# Side-chain replacements in a nanobody designed against a Dietzia helicase

The target, a helicase from Dietzia (possibly a single domain of it): MSDDEQPPLEHAYAVLQYASWRAANPGRGVPAGFVTDSGFALGTWVRRMRAARRAGTLTAGRVHELDELGFTWSGDEDRRLGRNLRSAHRWSEMLGELDAYLAEHGDVIVPAKYVTPSGNRLGAWLSTQQRAWRRGALAEERRADLHRRGVRPTRDETLQAALDRSPVLAVHDPVRRHLP

The starting nanobody, numbered sequentially rather than by an antibody scheme: QVQLQESGGGLVQAGGSLRLSCAASGGTIDDYLMGWFRQAPGKEREFVAASTSVGGLTYYADSVRGRFTISRDNAKNTVYLEMNSLKPEDTAVYYCAALDPSSPHTNPEEGFSFWGQGTQVTVSS

Backbone model:
């Protein structure tokens, strides 16, 4: 059975180098020609595995093994992982801005035009997420992130949730309640 | 520095089974590539089996595939080699070895920096 002719120990070592690099470099593809600190030509190995898969010379067992490790078979998959990571980082960043707002203001009733001290348009961002939520376009995990913070699919529901937790908020901050 | 000690060797009839153990001390094996090697009289040391730290993947020399099983128990800091359907040609001193993938080295086999003292396995016909 063709195993792309790499000896087992050499393959085991390469797999370990790949997995270690991926853990340290989430969301990135291995650069072409990359050599690890230990001197292993990881970029060349990735290229060889991809070529073997395209040529049909990599066994189904080897393909399955690499799939379980999250091995990416193309530059398109690398770019997709990168996009997903950047999206996750942006989401986390904006949740952090929302958390800061909550800590300062006691609720998540963010005026539509509110901009954070770091220049992030938190109000517009939140409106966008709420519209996506109402359209069924916001992922379940992201809905849960917002819900845990008191956000609901509409501004009115978000206000009502805040009132249910702290009726005093409704009478002490009328300016935020009337902002567009 | 990790230190390795093999045990479980001995004399067994052809077709029999043995289980070797490799206990590690002075460090954990969690991040290491763990391997078993063997050296028969008059022959060069050869690779037998390896277990990766990530994914729980195992690899075998062709001569033992299907008969030997490597496993590790990181909680016990121990690696095992279960040897079944033993043949006289499996007779050798068996060594446990550890490779730190972060350490510089020129090739995978030379990257195994930590070795046990070996345990003798003798398979009689």
């Amino acid at each position: 059975m063709s195993d792309d002719e790499q000896p087992p120990l050499e393959h085991a070592y390469a797999v370990l180098q790949y997995a270690s690099w991926r853990a340290a470099n989430p969301g990135r593809g291995v650069p072409a020609g990359f050599v690890t600190d230990s001197g292993f030509a990881l970029g060349t190995w990735v290229r060889r595995m991809r070529a073997a898969r395209r040529a049909g010379t990599l066994t189904a067992g080897r393909v399955h093994e690499l799939d379980e490790l999250g091995f990416t078979w193309s530059g398109d998959e690398d770019r997709r992982l990168g996009r997903n990571l950047r999206s996750a980082h942006r989401w986390s960043e904006m949740l952090g801005e929302l958390d800061a707002y909550l800590a300062e203001h006691g609720d998540v009733i963010v005026p539509a035009k509110y901009v954070t001290p770091s220049g992030n348009r938190l109000g517009a961002w939140l409106s966008t997420q709420q519209r996506a939520w109402r359209r069924g376009a916001l992922a379940e995990e992201r809905r849960a992130d917002l819900h845990r913070r008191g956000v609901r699919p509409t501004r009115d529901e978000t206000l009502q949730a805040a009132l249910d937790r702290s009726p005093v908020l409704a009478v002490h901050d009328p300016v935020r309640r009337h902002l567009p | 520095q990790v230190q390795l000690q093999e045990s479980g060797g001995g004399l067994v009839q052809a077709g029999g089974s043995l289980r070797l153990s490799c206990a590690a001390s002075g460090g954990t094996i969690d991040d290491y590539l763990m391997g078993w090697f063997r050296q028969a009289p008059g022959k060069e040391r050869e690779f037998v089996a390896a277990s990766t730290s990530v994914g729980g993947l195992t690899y075998y020399a062709d001569s033992v595939r299907g008969r030997f099983t490597i496993s590790r128990d990181n909680a016990k800091n121990t690696v095992y080699l279960e040897m079944n359907s033993l043949k006289p040609e499996d007779t050798a001193v068996y060594y446990c070895a550890a490779l730190d993938p972060s350490s510089p080295h020129t090739n995978p086999e030379e990257g195994f920096s930590f070795w046990g003292q070996g345990t003798q396995v003798t398979v009689s016909s």

Every structure and every effect on binding described here was predicted by computer, and none was measured.

1. The first variant carried L99P in CDR3, where the binder's Leu99 had rested against the target's Tyr13. Predicted binding deteriorated sharply versus the parent, the best design so far and at this point the starting nanobody. No reliable bound arrangement emerged. Proline restricts the backbone and lacks leucine's reach, so it may have both distorted the loop and left the tyrosine uncovered.

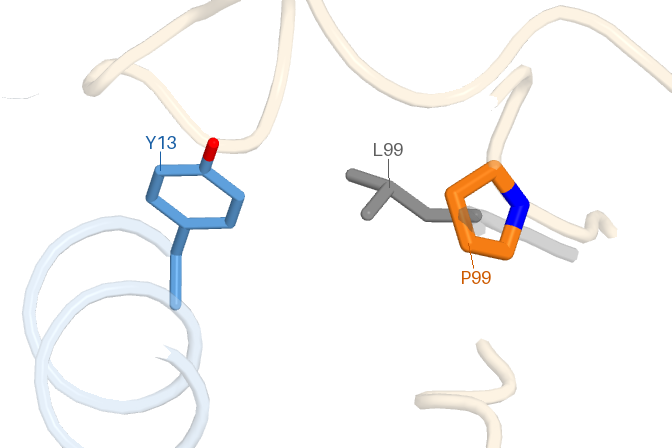
L99P beside the target's Tyr13, with the variant laid onto the parent's pose; the old side chain is gray, the new one orange and target residues blue. In every panel, a dashed line is a polar contact in that particular model; the discussion ignores those that don't recur across predictions.

2. H105Y replaced a CDR3 histidine that lay against the target's Tyr13 and hydrogen-bonded to it. The result was a better predicted binder, which became the parent. Tyr105 gave up that hydrogen bond but stayed against Tyr13, and it also reached the target's loop of Ser38, Gly39 and Phe40, forming a backbone-to-backbone hydrogen bond with Ser38. The larger ring probably helped by spanning the space between helix and loop.

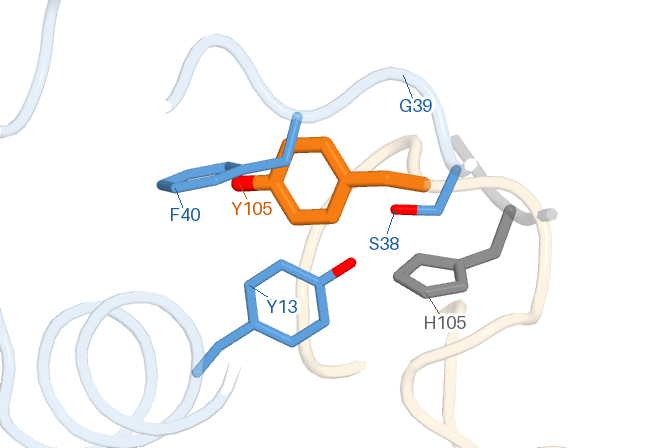
H105Y with the target's Tyr13, Ser38, Gly39 and Phe40.

3. Next came T52L+S102T+P108V. In CDR2, Thr52 had contacted the target's Ala12; in CDR3, Ser102 had grazed Ser38, and Pro108 had sat on Leu9, Glu10 and Tyr13. Carrying these replacements, the binder formed a stronger predicted interaction than the parent did, and all three were kept. Leu52 now met the target's Val15 and Leu16, while the binder's Leu33, in CDR1, picked up Ala12. Thr102 and Val108 touched the same residues as their predecessors. Leucine's fit to a hydrophobic stretch of helix is a plausible explanation, though no replacement was tested alone.

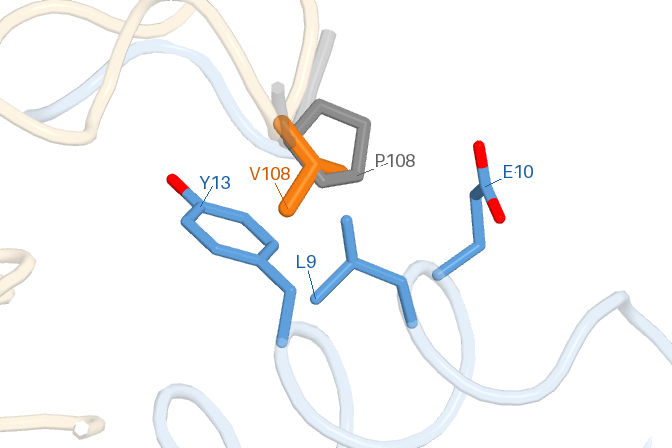
P108V with the target's Leu9, Glu10 and Tyr13.

4. F112H altered a CDR3 phenylalanine that had leaned on the target's Leu9. The change greatly decreased the binder's predicted affinity. His112 found no lasting contact, and the binder's Tyr105 lost Gly39 and Ser38, including the backbone hydrogen bond. New contacts from the binder's Leu33 and Phe47 did not compensate. A smaller, more polar ring is likely a poor partner for leucine, and the disturbance seemed to spread along CDR3.

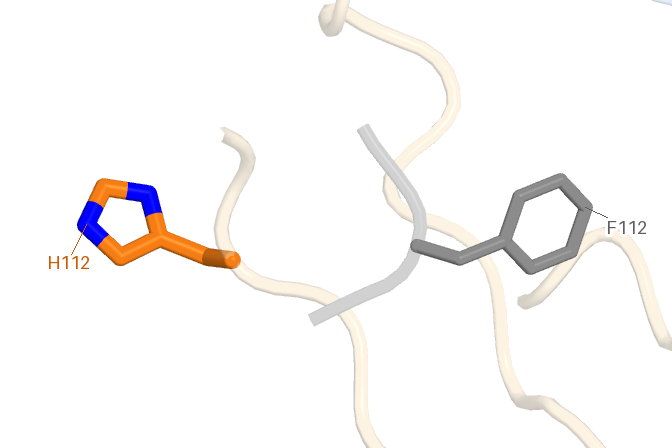
F112H, with the parent laid onto the variant's pose and no target residue near enough to draw.

5. Consider S113Q, at the neighboring CDR3 position, where serine had made no consistent contact with the target. It left predicted binding about where it was, and the parent stayed. Glutamine did not engage the target either, so exchanging one polar side chain for another here probably had little to act on.

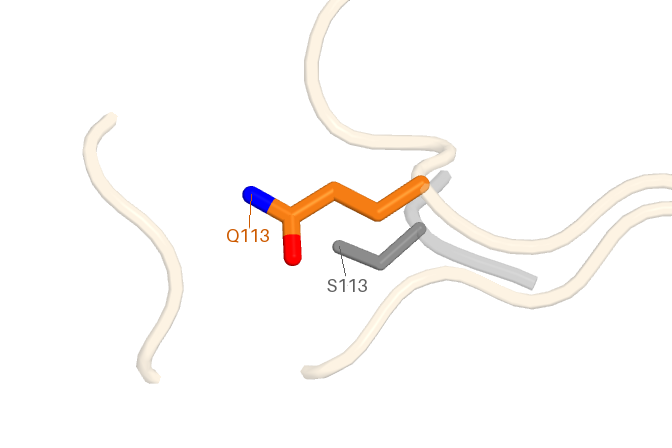
S113Q, with no target residue near enough to draw.

6. V54T+G55L changed adjacent CDR2 residues: Val54 had touched the target's Ala19, and Gly55 had no regular partner. This variant probably bound more tightly, by prediction, and became the parent. Leu55 settled against the target's Glu68 and Leu69, while Thr54 only brushed Ala19 and Leu69. The binder's Leu57 let go of Leu69, and its Leu33 regained contact with Tyr13. Adding a hydrophobic side chain where glycine had none may have improved coverage of this second target helix, but the two replacements were not separated.

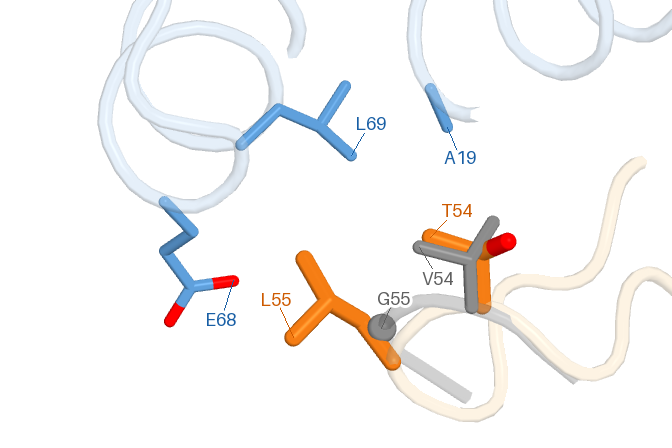
V54T+G55L with the target's Ala19, Glu68 and Leu69.

7. Y59E+Y105V exchanged two binder tyrosines. Tyr59, in CDR2, had covered the target's His11, Ala12 and Glu65 and hydrogen-bonded to Glu65; Tyr105 had linked Tyr13 to the Ser38 loop. Modelled binding deteriorated versus the parent. Glu59 touched Pro8 and formed a salt bridge with the target's Arg62, but it also brought a negative charge close to Glu65. Val105 kept Tyr13 and the backbone bond to Ser38 while losing the rest of its hold on the loop. Charge repulsion, lost ring surface or both may have outweighed the salt bridge.

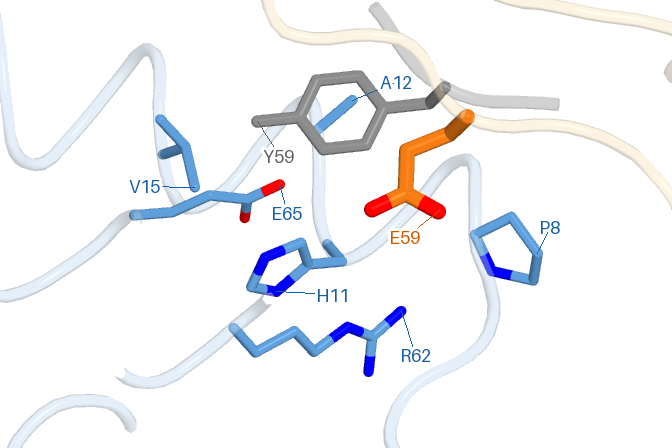
Y59E with the target's Pro8, His11, Ala12, Val15, Arg62 and Glu65.

8. In T54S+L55I+F112H, the outgoing Thr54 had skimmed the target's Ala19 and Leu69, Leu55 had contacted Glu68 and Leu69, and Phe112 had contacted Leu9. The outcome was a much worse predicted binder. Ser54 just reached Leu16, Ile55 traded Glu68 for Ala19, and His112 made only glancing contact with Leu9. Since F112H had caused a large drop alone in variant 4, it could account for this one, leaving the effect of the CDR2 replacements uncertain.

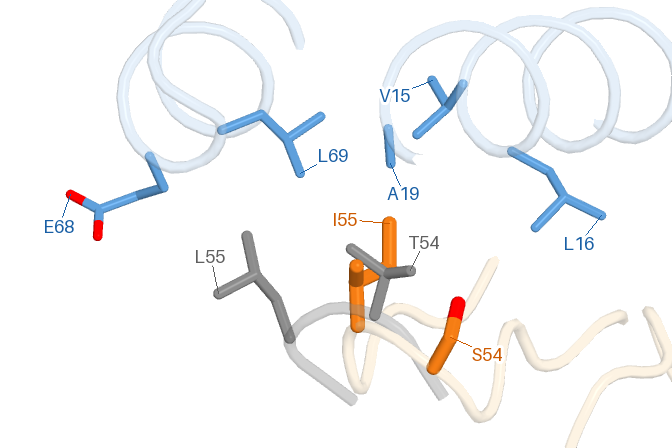
T54S and L55I with the target's Val15, Leu16, Ala19, Glu68 and Leu69.

9. L52F+Y105N replaced the leucine lying on the target's Val15 and Leu16 and the tyrosine spanning Tyr13 and the Ser38 loop. The binder's computed interaction was far weaker than the parent's. Phe52 retained only Leu16, and Asn105 hardly reached Tyr13 and Ser38, with the backbone bond gone. Asparagine was probably too small to fill the tyrosine's place, and phenylalanine may have been the wrong shape for the leucine's; their shares of the loss are unknown.

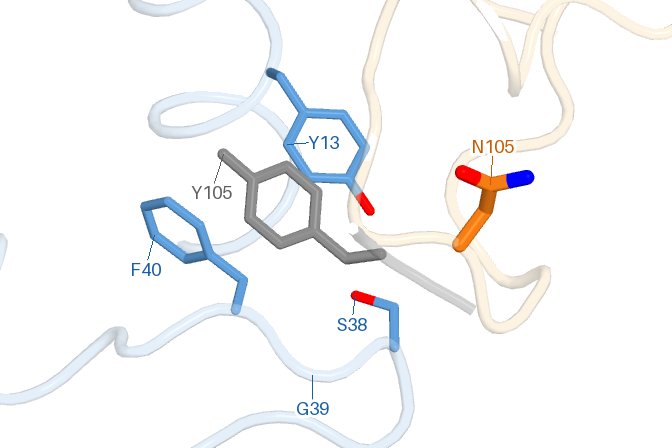
Y105N with the target's Tyr13, Ser38, Gly39 and Phe40.

10. L57E+Y59N involved two CDR2 residues that both touched the target's Glu65, with Tyr59 also covering His11 and Ala12. Together they greatly decreased predicted affinity. The binder shifted on the target: Glu57 lay by Ala19, and Asn59 kept Ala12 and a hydrogen bond to Glu65. The binder's framework Arg65 gained a salt bridge to that glutamate, but Leu52 lost Val15 and Leu55 lost Glu68. A new acid near the target's glutamates, along with the missing ring, may have unseated CDR2 despite the polar bonds.

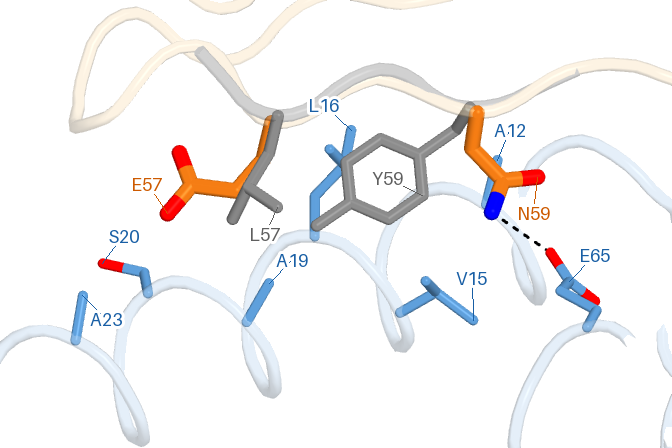
L57E+Y59N with the target's Ala12, Val15, Leu16, Ala19, Ser20, Ala23 and Glu65, the parent laid onto the variant's pose.

11. Take S103F, at a CDR3 serine that had only brushed the target's Ser38. It made little difference to predicted binding and was not kept. Phe103 reached Ser38 no better, suggesting that the extra bulk found nothing to fill. The binder's Pro101 lost Leu16 and its backbone hydrogen bond to Gln17, and Leu33 lost Tyr13; the contacts do not explain why this cost so little.

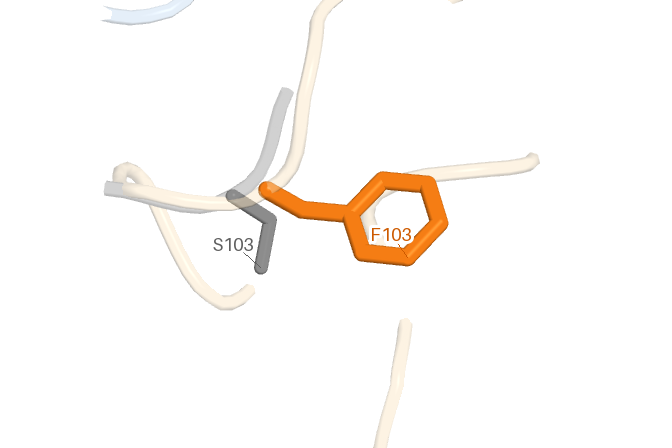
S103F, with no target residue near enough to draw.

12. L55I+L57F changed the CDR2 leucines facing the target's second helix, Leu55 on Glu68 and Leu69, and Leu57 on Glu65. The prediction pointed to looser binding than the parent's. Phe57 spread across Val15, Glu65, Glu68 and Leu69, but Ile55 held only Leu69. Farther away, the binder's Leu33 lost Tyr13 and Tyr105 lost Gly39. The bulky ring or isoleucine's branching near the backbone may have disturbed the fit, so that wider contact at one position brought no overall gain.

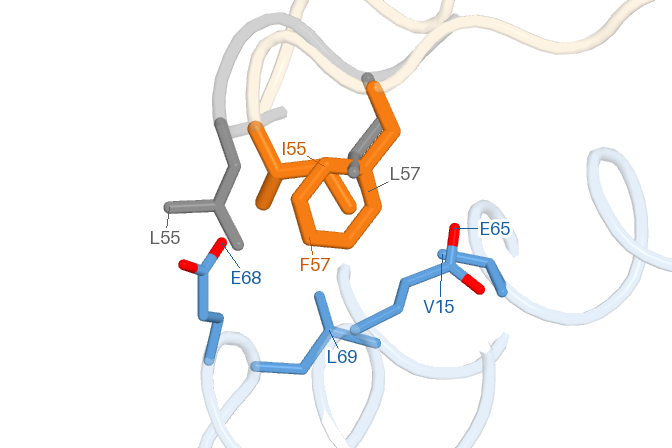
L55I+L57F with the target's Val15, Glu65, Glu68 and Leu69.

13. L55Y+L99E replaced Leu55, the partner of the target's Glu68 and Leu69, and Leu99, a partner of Tyr13. Predicted binding fell steeply versus the parent. Tyr55 lay on Ala19 and Leu69 and missed Glu68, while Glu99 still contacted Tyr13. With so much contact preserved, one possible cause is the cost of partly burying a charge where leucine had been, although the tyrosine may also have contributed.

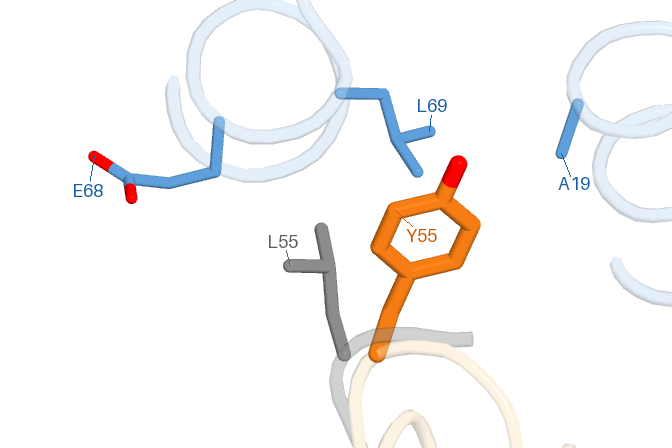
L55Y with the target's Ala19, Glu68 and Leu69.

14. L52K+L57V+Y105L touched several parts of the interface: Leu52 had met the target's Val15 and Leu16, Leu57 had met Glu65, and Tyr105 had met Tyr13 and the Ser38 loop. This gave a far worse predicted binder, sitting in a shifted position. Lys52 moved to Ser20, Val57 moved to Leu16 and Ala19, and Leu105 kept only Tyr13. The binder's Leu55 came away from Glu68 and Leu69. Lysine's charge probably suited the hydrophobic patch poorly, but the smaller side chains at 57 and 105 could share the blame.

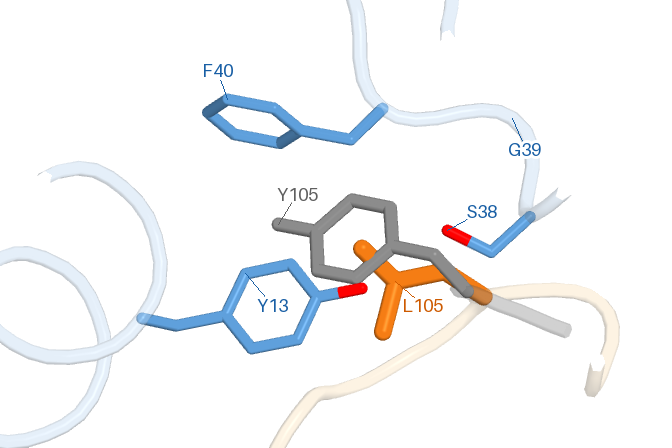
Y105L with the target's Tyr13, Ser38, Gly39 and Phe40.

15. F112L returned to the binder phenylalanine resting on the target's Leu9. The binder's modelled interaction was weaker than the parent's, though the drop was less severe than with histidine. Leu112 scarcely reached Leu9, and a new contact between the binder's Phe47 and the target's Pro8 did not make up for it. Together, the two replacements suggest that this site favors both hydrophobicity and the reach of a phenyl ring.

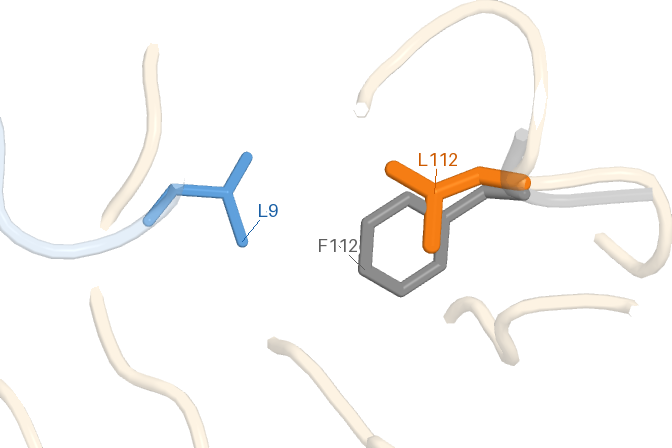
F112L with the target's Leu9.

The best design overall was variant 6, carrying T52L+V54T+G55L+S102T+H105Y+P108V. It had a confidently modelled interface and was predicted to bind far better than the starting nanobody.

Its sequence: QVQLQESGGGLVQAGGSLRLSCAASGGTIDDYLMGWFRQAPGKEREFVAASLSTLGLTYYADSVRGRFTISRDNAKNTVYLEMNSLKPEDTAVYYCAALDPTSPYTNVEEGFSFWGQGTQVTVSS

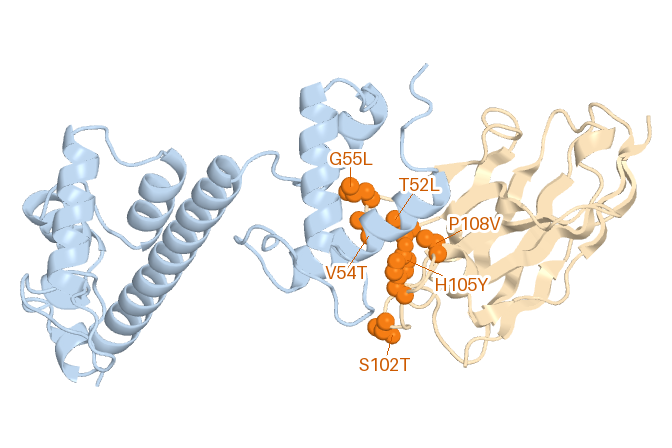
The whole final complex, with the target pale blue, the binder pale orange and the side chains that differ from the start as orange spheres.

For this target, the predictions favor hydrophobic and aromatic cover along the helix running from Pro8 to Ala19. The target's Leu9 was enclosed by the binder's framework Phe37 and Phe47 together with Val108 and Phe112, and Tyr13 by Leu33, Leu99, Tyr105 and Val108. The firmest evidence, from single replacements, supports phenylalanine at binder position 112, leucine over proline at 99, and tyrosine at 105, where it also reaches the target's Ser38 loop.

In CDR2, where replacements were tested only in combination, the predictions favor leucine at 52 for the target's Val15 and Leu16, leucines at 55 and 57 for Glu65, Glu68 and Leu69, and tyrosine at 59 to cover His11 and Ala12 while hydrogen-bonding to Glu65. Binder positions 103 and 113 each tolerated a replacement without benefit. The predictions argue against shrinking the aromatics at 59, 105 and 112, and against charges at 52, 57, 59 and 99: every variant with such a change fared worse, even when it gained a salt bridge.